# A nanobody against an RNA polymerase alpha C-terminal domain protein

The target is a Paenibacillus protein containing a DNA-directed RNA polymerase subunit alpha C-terminal domain, and the binder is a nanobody.

Target sequence: MGSTFTATGTPLKYQFPMDEVYYKQSIYILASGSRRNPRSIARVLNALHDNGLRTIGDVLRTSLDDLLKLRNFGSTGQQILLELLENFGPGSNL

Starting nanobody: EVQLVESGGGLVQPGGSLRLSCVGSGRQFSEASFGWYRQAPGQEPEFLARITKSDRAAYADSVKGRFTISRDLAKSTVYLQMDYLKPEDTAVYYCNAFLIKRTSGAWGQGTQVTVSS

Predicted complex (target, then binder):
Amino acid sequence: MGSTFTATGTPLKYQFPMDEVYYKQSIYILASGSRRNPRSIARVLNALHDNGLRTIGDVLRTSLDDLLKLRNFGSTGQQILLELLENFGPGSNL
Amino acid sequence: EVQLVESGGGLVQPGGSLRLSCVGSGRQFSEASFGWYRQAPGQEPEFLARITKSDRAAYADSVKGRFTISRDLAKSTVYLQMDYLKPEDTAVYYCNAFLIKRTSGAWGQGTQVTVSS
């Protein structure tokens, strides 16, 4: 691991540390941490779900590069997801 | 492009202290969150501490009470104060920055910490 990690190829778990108990929970619990329009949040979470990323662990094992390959999930979706992750969980209780 | 440079590593005896520094370049230092990680040979990186852009800190259980993360915006520097060091703290220590608004981040090249008598 101490070799070259690119910032966009680094799994999200290293940017958003949280207790592994959360890894099996639904991505929809992330919705509580944002001030954004609820419809925008739902669209993002639905897009992740439709791409097979259904738990928080599924998301944390991806990188930004992986997220660019998802259907119906663009740069605005990445931004919203990253904000949801930053505001969620014990690590986000920073 | 954000660049990070760690320093302050070295050889220290068990029970000793070191302060690591991570100097960031770029205008967006105040908008980033920063973390410290370590990696021993053959191991996955271990999260140690993270500080948000609002100066809130979180720590891994393995270092709570011994390590303190802080930052100095005027110097564009993040610190990791490491006290009561143990041989098992021996590793390469990396700082990490993440900029949510830019969907980007960086890792430093690392600084070696060796705890041995």

The site combines the target's N-terminal stretch, around Tyr14 to Pro17, with a helical face running from Ser75 to Glu86 and the loop beyond it. Numbering is sequential along each chain and follows no antibody scheme. All structures and binding effects here come from computation, not measurement. Each variant is built on the running best, initially the starting nanobody.

## Arg50 to Trp, Ala58 to Val, Ile100 to His

With these swaps in place, predicted binding is weaker than for the starting nanobody. Originally, Arg50 in CDR2 hydrogen-bonds to the target's Gln15 backbone, Ala58 meets its Leu94, and Ile100 in CDR3 lies against its Glu86. The variant cannot be placed reliably, so no single swap can be blamed.

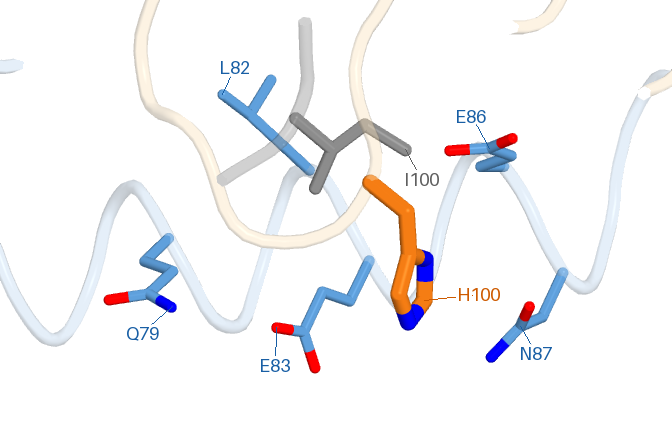
Ile100 to His near the target's Gln79, Leu82 and Glu86, with the old side chain gray, the new one orange and target residues blue. In every panel, a dashed line is a polar contact in that particular model; some don't hold up in repeat predictions, and the text doesn't count them.

## Arg50 to Lys, Thr103 to Leu

Predicted binding improves over the running best. Lys50 keeps the hydrogen bond to the target's Gln15 backbone. In CDR3, Thr103 touches the target's Leu64, Gln78 and Leu82, whereas leucine lies along Ser75, Gln78 and Gln79. A larger nonpolar group may cover this helix better, though either swap could be responsible. Both carry forward.

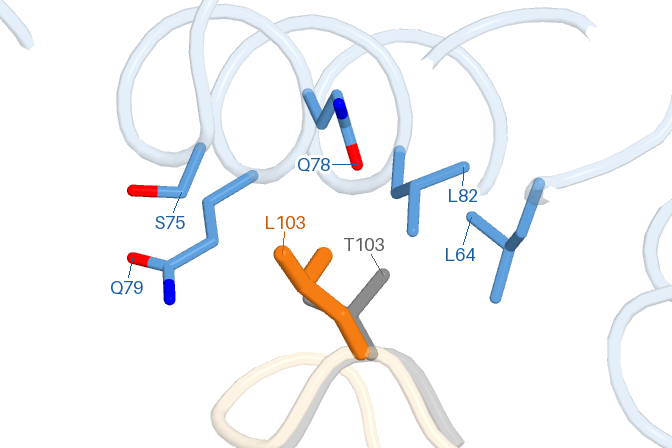
Thr103 to Leu beside the target's Leu64, Ser75, Gln78, Gln79 and Leu82.

## Asn96 to Gln, Phe98 to Met, Leu103 to Thr

The computed verdict on these CDR3 swaps is much weaker binding. They alter Asn96, which hydrogen-bonds to the target's Gln15, Phe98, which touches its Gln15, Leu64 and Leu82, and the helix contact at 103. No dependable complex emerges to separate their effects.

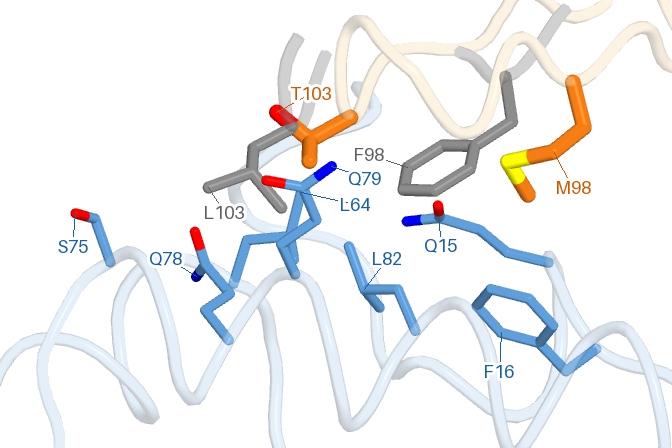
Leu103 to Thr and Phe98 to Met near the target's Gln15, Leu64, Gln78 and Leu82.

## Ala57 to Ser

For this variant, predicted binding is essentially unchanged. Neither side chain makes lasting contact with the target from this CDR2 position, so the hydroxyl apparently has nothing to engage. Alanine stays.

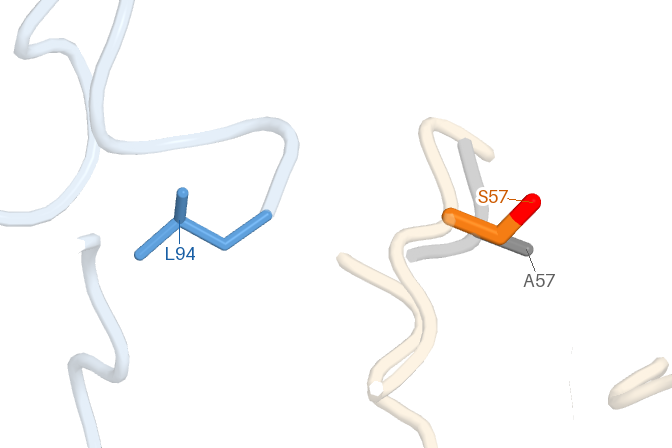
Ala57 to Ser, shown with the target's Leu94.

## Lys101 to Ala, Gly105 to Thr

If both CDR3 swaps are made, the nanobody is expected to bind worse. Lys101 only grazes the target's Gln79, while Ala101 hydrogen-bonds to it through the backbone. Thr105 sits closer against the target's Ala7 than glycine does and bonds to its Gln15. These apparent gains do not explain the loss.

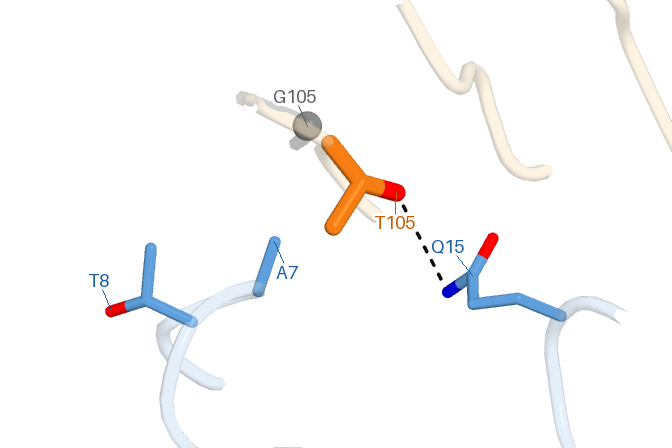
Gly105 to Thr near the target's Ala7, Thr8 and Gln15.

## Ser33 to Arg, Lys101 to Ala

With this pair in place, modelled binding is stronger. In CDR1, Ser33 merely brushes the target's Glu86, but arginine reaches the Gln15 backbone. Lys50 gives up that partner and now engages the target's Glu86 and Pro90, while framework Glu44 gains a salt bridge to the target's Lys13. Ala101 behaves as in the previous variant, suggesting that Arg33 makes the difference, although it is not tested alone. Both carry forward.

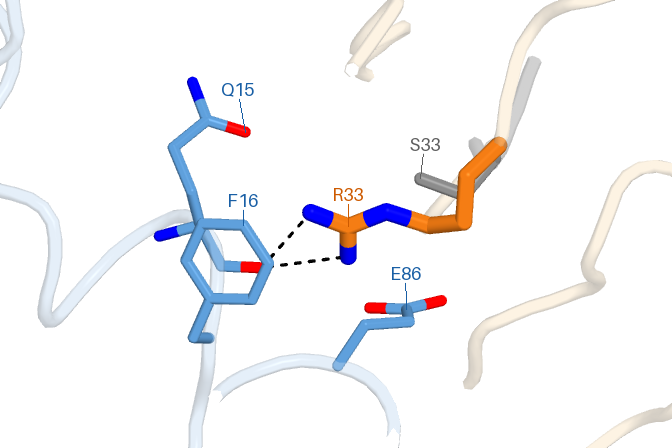
Ser33 to Arg beside the target's Gln15, Phe16 and Glu86.

## Lys50 to Arg, Ala58 to Tyr

Predicted binding deteriorates. Arginine keeps lysine's salt bridge to the target's Glu86 but moves its backbone hydrogen bond from Pro90 to Gln15. Tyr58 extends alanine's contact with the target's Pro90 to Gly91. Elsewhere, the nanobody's Glu44 trades its salt bridge for a hydrogen bond, and Phe98 leaves the target's Phe16, so the cost may lie in this rearrangement.

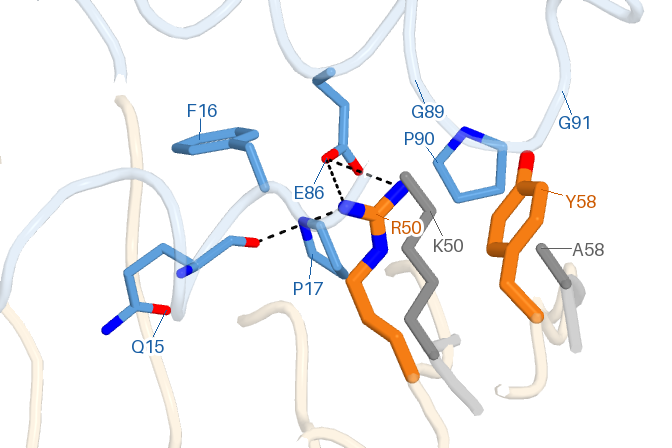
Lys50 to Arg and Ala58 to Tyr near the target's Gln15, Glu86, Pro90 and Gly91.

## Phe98 to Val

The prediction for this swap is improved binding. Valine keeps the target's Gln15 and Phe16 but no longer reaches Leu64 or Leu82. Meanwhile, the nanobody's Arg33 settles against the target's Glu86, and framework Phe47 meets its Pro90. A smaller hydrophobic side chain may let the surrounding surface seat better. Val98 joins the running best.

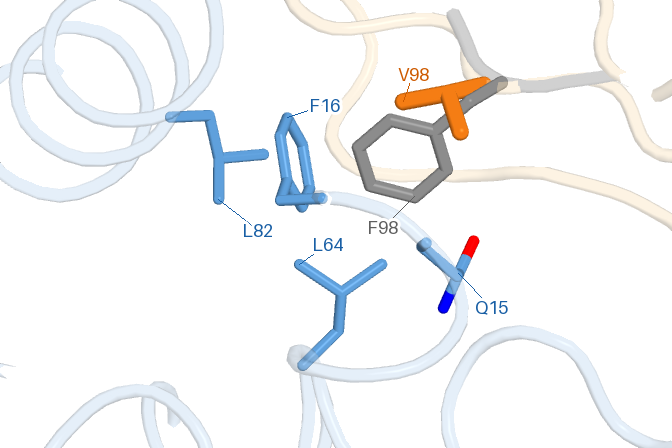
Phe98 to Val among the target's Gln15, Phe16, Leu64 and Leu82.

## Ile100 to Gln

For the Gln100 variant, predicted binding falls sharply. Isoleucine rests against the target's Phe16, Leu82 and Glu86, and with glutamine no credible binding arrangement is found. A polar amide probably suits this largely hydrophobic patch poorly.

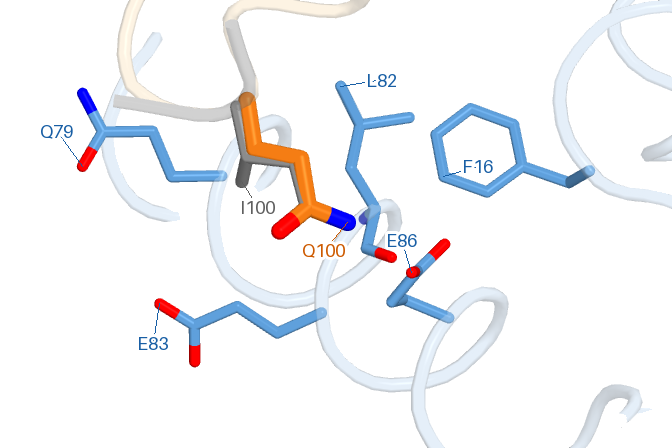
Ile100 to Gln, overlaid on the earlier design's pose, near the target's Phe16, Leu82 and Glu86.

## Ala58 to Val, Leu103 to Ile, Ser104 to Thr

With these swaps, the nanobody is expected to bind about equally well. Val58 adds the target's Gly91 to its Pro90 contact, Ile103 stays on the helix but loses Leu82, and Thr104, like serine, is peripheral. Some hydrophobic contacts lapse elsewhere, so gains and losses may cancel. None is kept.

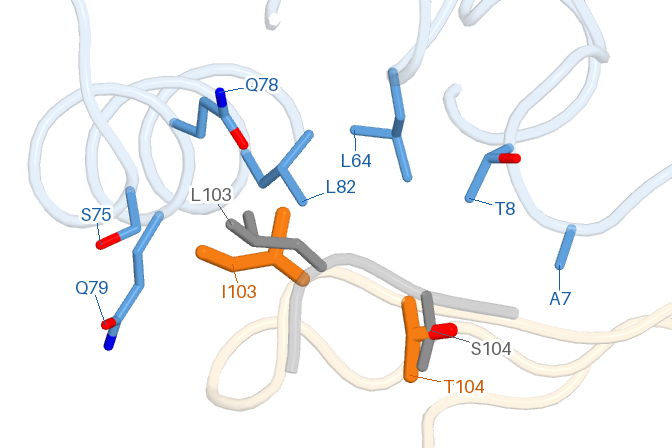
Leu103 to Ile and Ser104 to Thr near the target's Ala7, Leu64, Gln78 and Gln79.

## Arg33 to Lys, Ala101 to Arg, Leu103 to Val

With these in place, modelled binding is about the same. Lys33 preserves arginine's bond to the target's Gln15 backbone and its salt bridge to Glu86, and also touches Phe16. Arg101, like alanine, just skims the target's Gln79. Val103 loses the target's Ser75 but holds Gln78, Gln79 and Leu82. The running best stands.

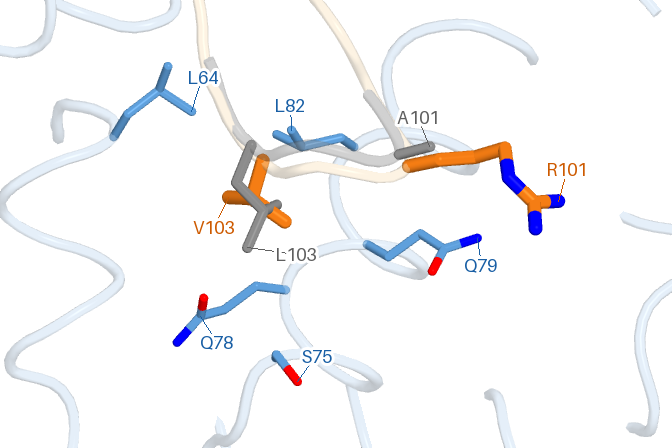
Leu103 to Val and Ala101 to Arg beside the target's Gln78, Gln79 and Leu82.

## Ala58 to Glu, Ala101 to Val, Ala106 to Ile

Predicted binding drops steeply. Glu58 shifts from the target's Pro90 to Gly91, and the nanobody's Phe47 and Lys50 also lose Pro90. Val101 remains marginal, and Ile106 loses alanine's faint contact with the target's Ala7. A carboxylate near the target's acidic Glu86 and nonpolar Pro90 is a plausible but unproven culprit.

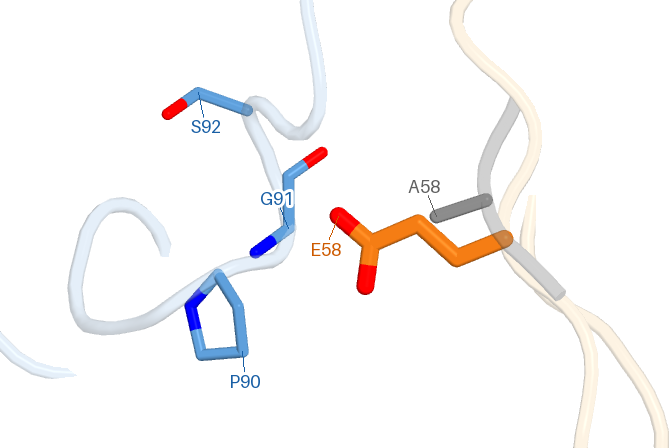
Ala58 to Glu beside the target's Pro90, Gly91 and Ser92.

## Gly105 to Thr

The computed verdict is steady binding. Where glycine only brushes the target's Ala7, threonine hydrogen-bonds to that backbone and to Gln15. However, the nanobody's Val98 loses the target's Gln15, and Trp107 loses its Phe5, perhaps offsetting the new bonds. Glycine stays.

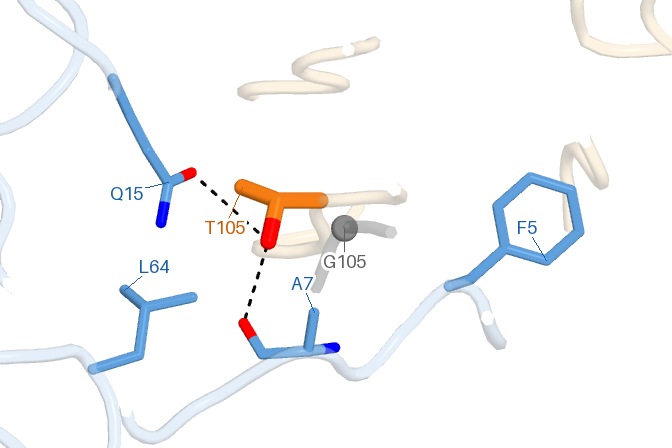
Gly105 to Thr near the target's Phe5, Ala7 and Gln15.

## Lys50 to Arg

For this swap alone, predicted binding is far weaker. Lysine links the target's Glu86 side chain and Pro90 backbone, whereas the arginine variant has no trustworthy placement. The charge is the same, so the bulkier guanidinium group probably fits less well. This may also account for the earlier loss alongside Tyr58.

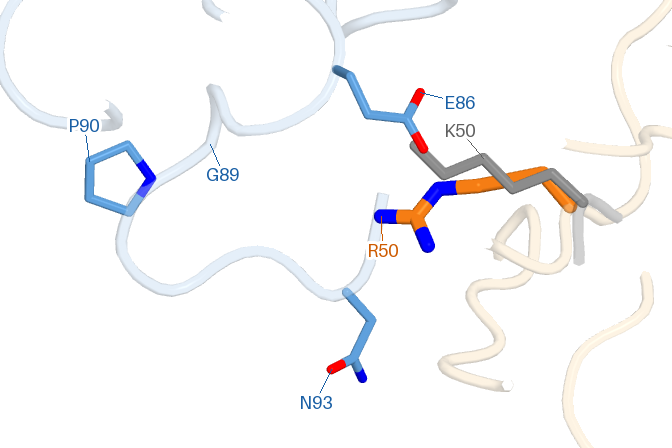
Lys50 to Arg near the target's Glu86, Gly89, Pro90 and Asn93.

## Arg56 to Tyr, Ala58 to Tyr, Leu103 to Val

If these swaps are made, the nanobody is expected to bind better. In CDR2, Tyr56 gives up arginine's hydrogen bonds to the target's Gly91 and Asn93 without replacing them. Tyr58 covers the target's Pro90 and Gly91, and Val103 again holds its Gln78, Gln79 and Leu82. An aromatic ring against proline is an attractive explanation, but no swap is isolated. All three carry forward.

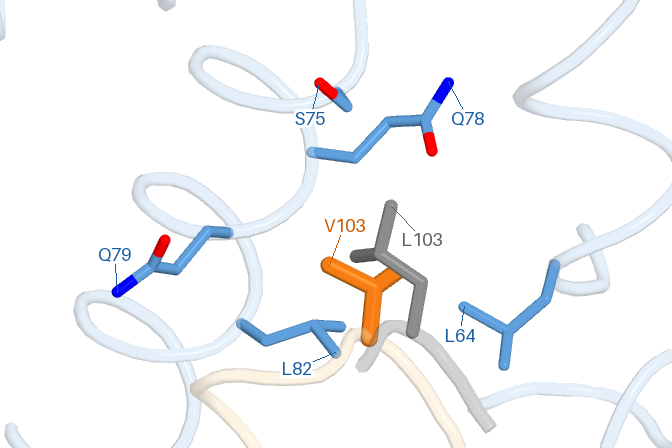
Leu103 to Val beside the target's Ser75, Gln78, Gln79 and Leu82.

## Arg33 to Lys, Tyr58 to Asn

With this pair in place, modelled binding is much weaker. Lys33 again retains the bonds to the target's Gln15 and Glu86, but Asn58 hardly reaches its Pro90 and Gly91. Since Lys33 appeared earlier in a neutral variant, losing the ring is the likelier cause.

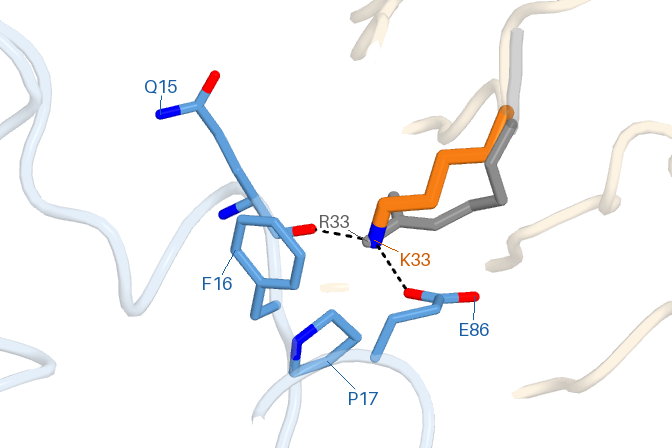
Arg33 to Lys near the target's Gln15, Phe16 and Glu86.

## Tyr56 to Leu, Asn96 to His

Predicted binding deteriorates severely, and the complex cannot be modelled convincingly. Tyr56 has no persistent partner and Asn96 only grazes the target's Gln15, so direct contacts explain little. Both variants that enlarge Asn96 fare badly, hinting at limited room, though each carries other swaps.

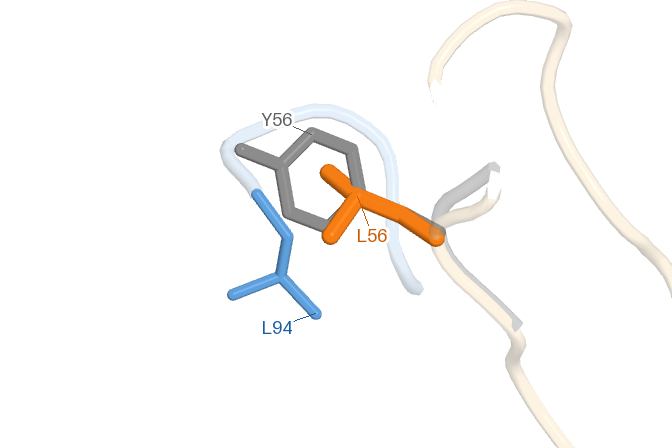
Tyr56 to Leu, overlaid on the earlier design's pose, with the target's Leu94.

## Tyr56 to Asp, Tyr58 to Phe

The prediction here is worsened binding. Position 56 stays clear of the target, while Phe58 loses tyrosine's hold on the target's Pro90 and Gly91. The hydroxyl may help position the ring, or the new negative charge may disturb CDR2.

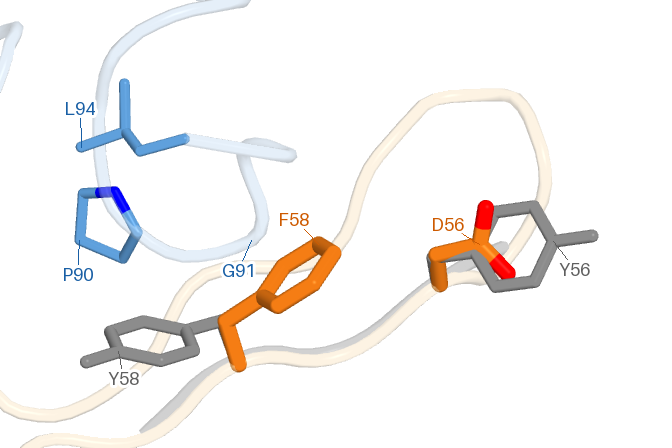
Tyr58 to Phe and Tyr56 to Asp near the target's Pro90, Gly91 and Leu94.

## Tyr58 to Phe, Ser104 to Asn

For this variant, predicted binding is far worse, with no reliable placement on the target. Ser104 has no regular partner to lose, whereas Tyr58 covers the target's Pro90 and Gly91. Both Phe58 variants lose ground, suggesting that a ring alone is insufficient, although Asn104 could contribute.

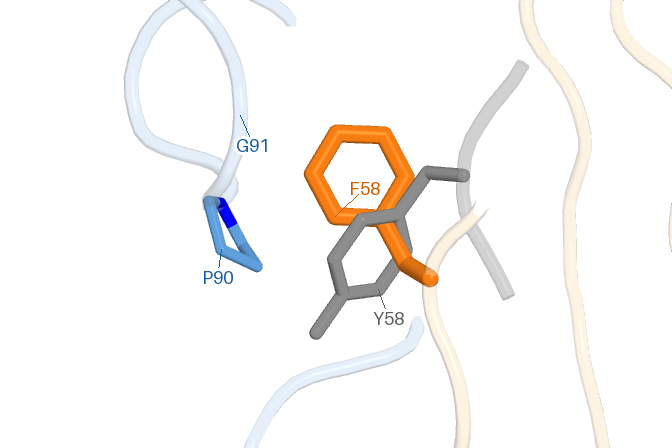
Tyr58 to Phe beside the target's Pro90 and Gly91.

## The overall best design

The best design carries Ser33 to Arg, Arg50 to Lys, Arg56 to Tyr, Ala58 to Tyr, Phe98 to Val, Lys101 to Ala and Thr103 to Val. It is predicted to bind far better than the starting nanobody, with moderate confidence in the interface.

Final nanobody: EVQLVESGGGLVQPGGSLRLSCVGSGRQFSEARFGWYRQAPGQEPEFLAKITKSDYAYYADSVKGRFTISRDLAKSTVYLQMDYLKPEDTAVYYCNAVLIARVSGAWGQGTQVTVSS

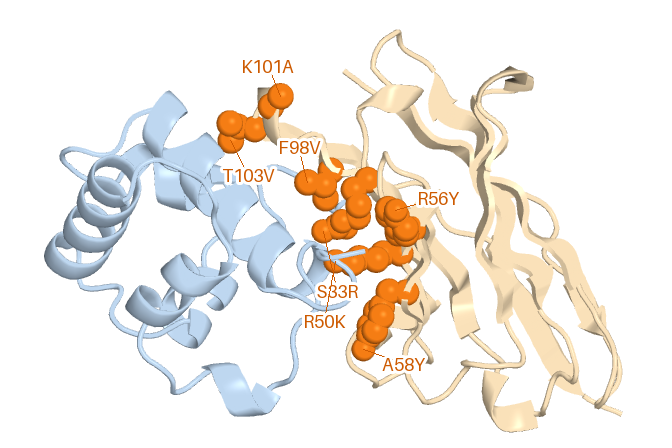
The final complex, with the target pale blue, the nanobody pale orange and the changed side chains as orange spheres.

## What this target wants from a binder

The predictions favor positive charges at nanobody positions 33 and 50, both pairing with the target's Glu86. Arginine, or possibly lysine, at 33 also reaches the target's Gln15 backbone, while 50 prefers lysine, which bonds to the Pro90 backbone. Tyrosine at 58 appears best for covering the target's Pro90 and Gly91, though it is never tested alone.

In CDR3, they favor aliphatic side chains: valine at 98 against the target's Phe16, isoleucine at 100 against Leu82 and Glu86, and valine, leucine or isoleucine at 103 along Gln78 and Gln79. The nanobody's framework residues Tyr37, Glu44, Pro45 and Trp107 gather around the target's Tyr14, and Phe47 meets its Pro17, but none of these is varied.

The clearest things to avoid are arginine at 50 and glutamine at 100. Combined swaps also argue against glutamate, asparagine or phenylalanine at 58 and larger residues at 96. Extra hydrogen bonds, as with Thr105, need not improve predicted binding.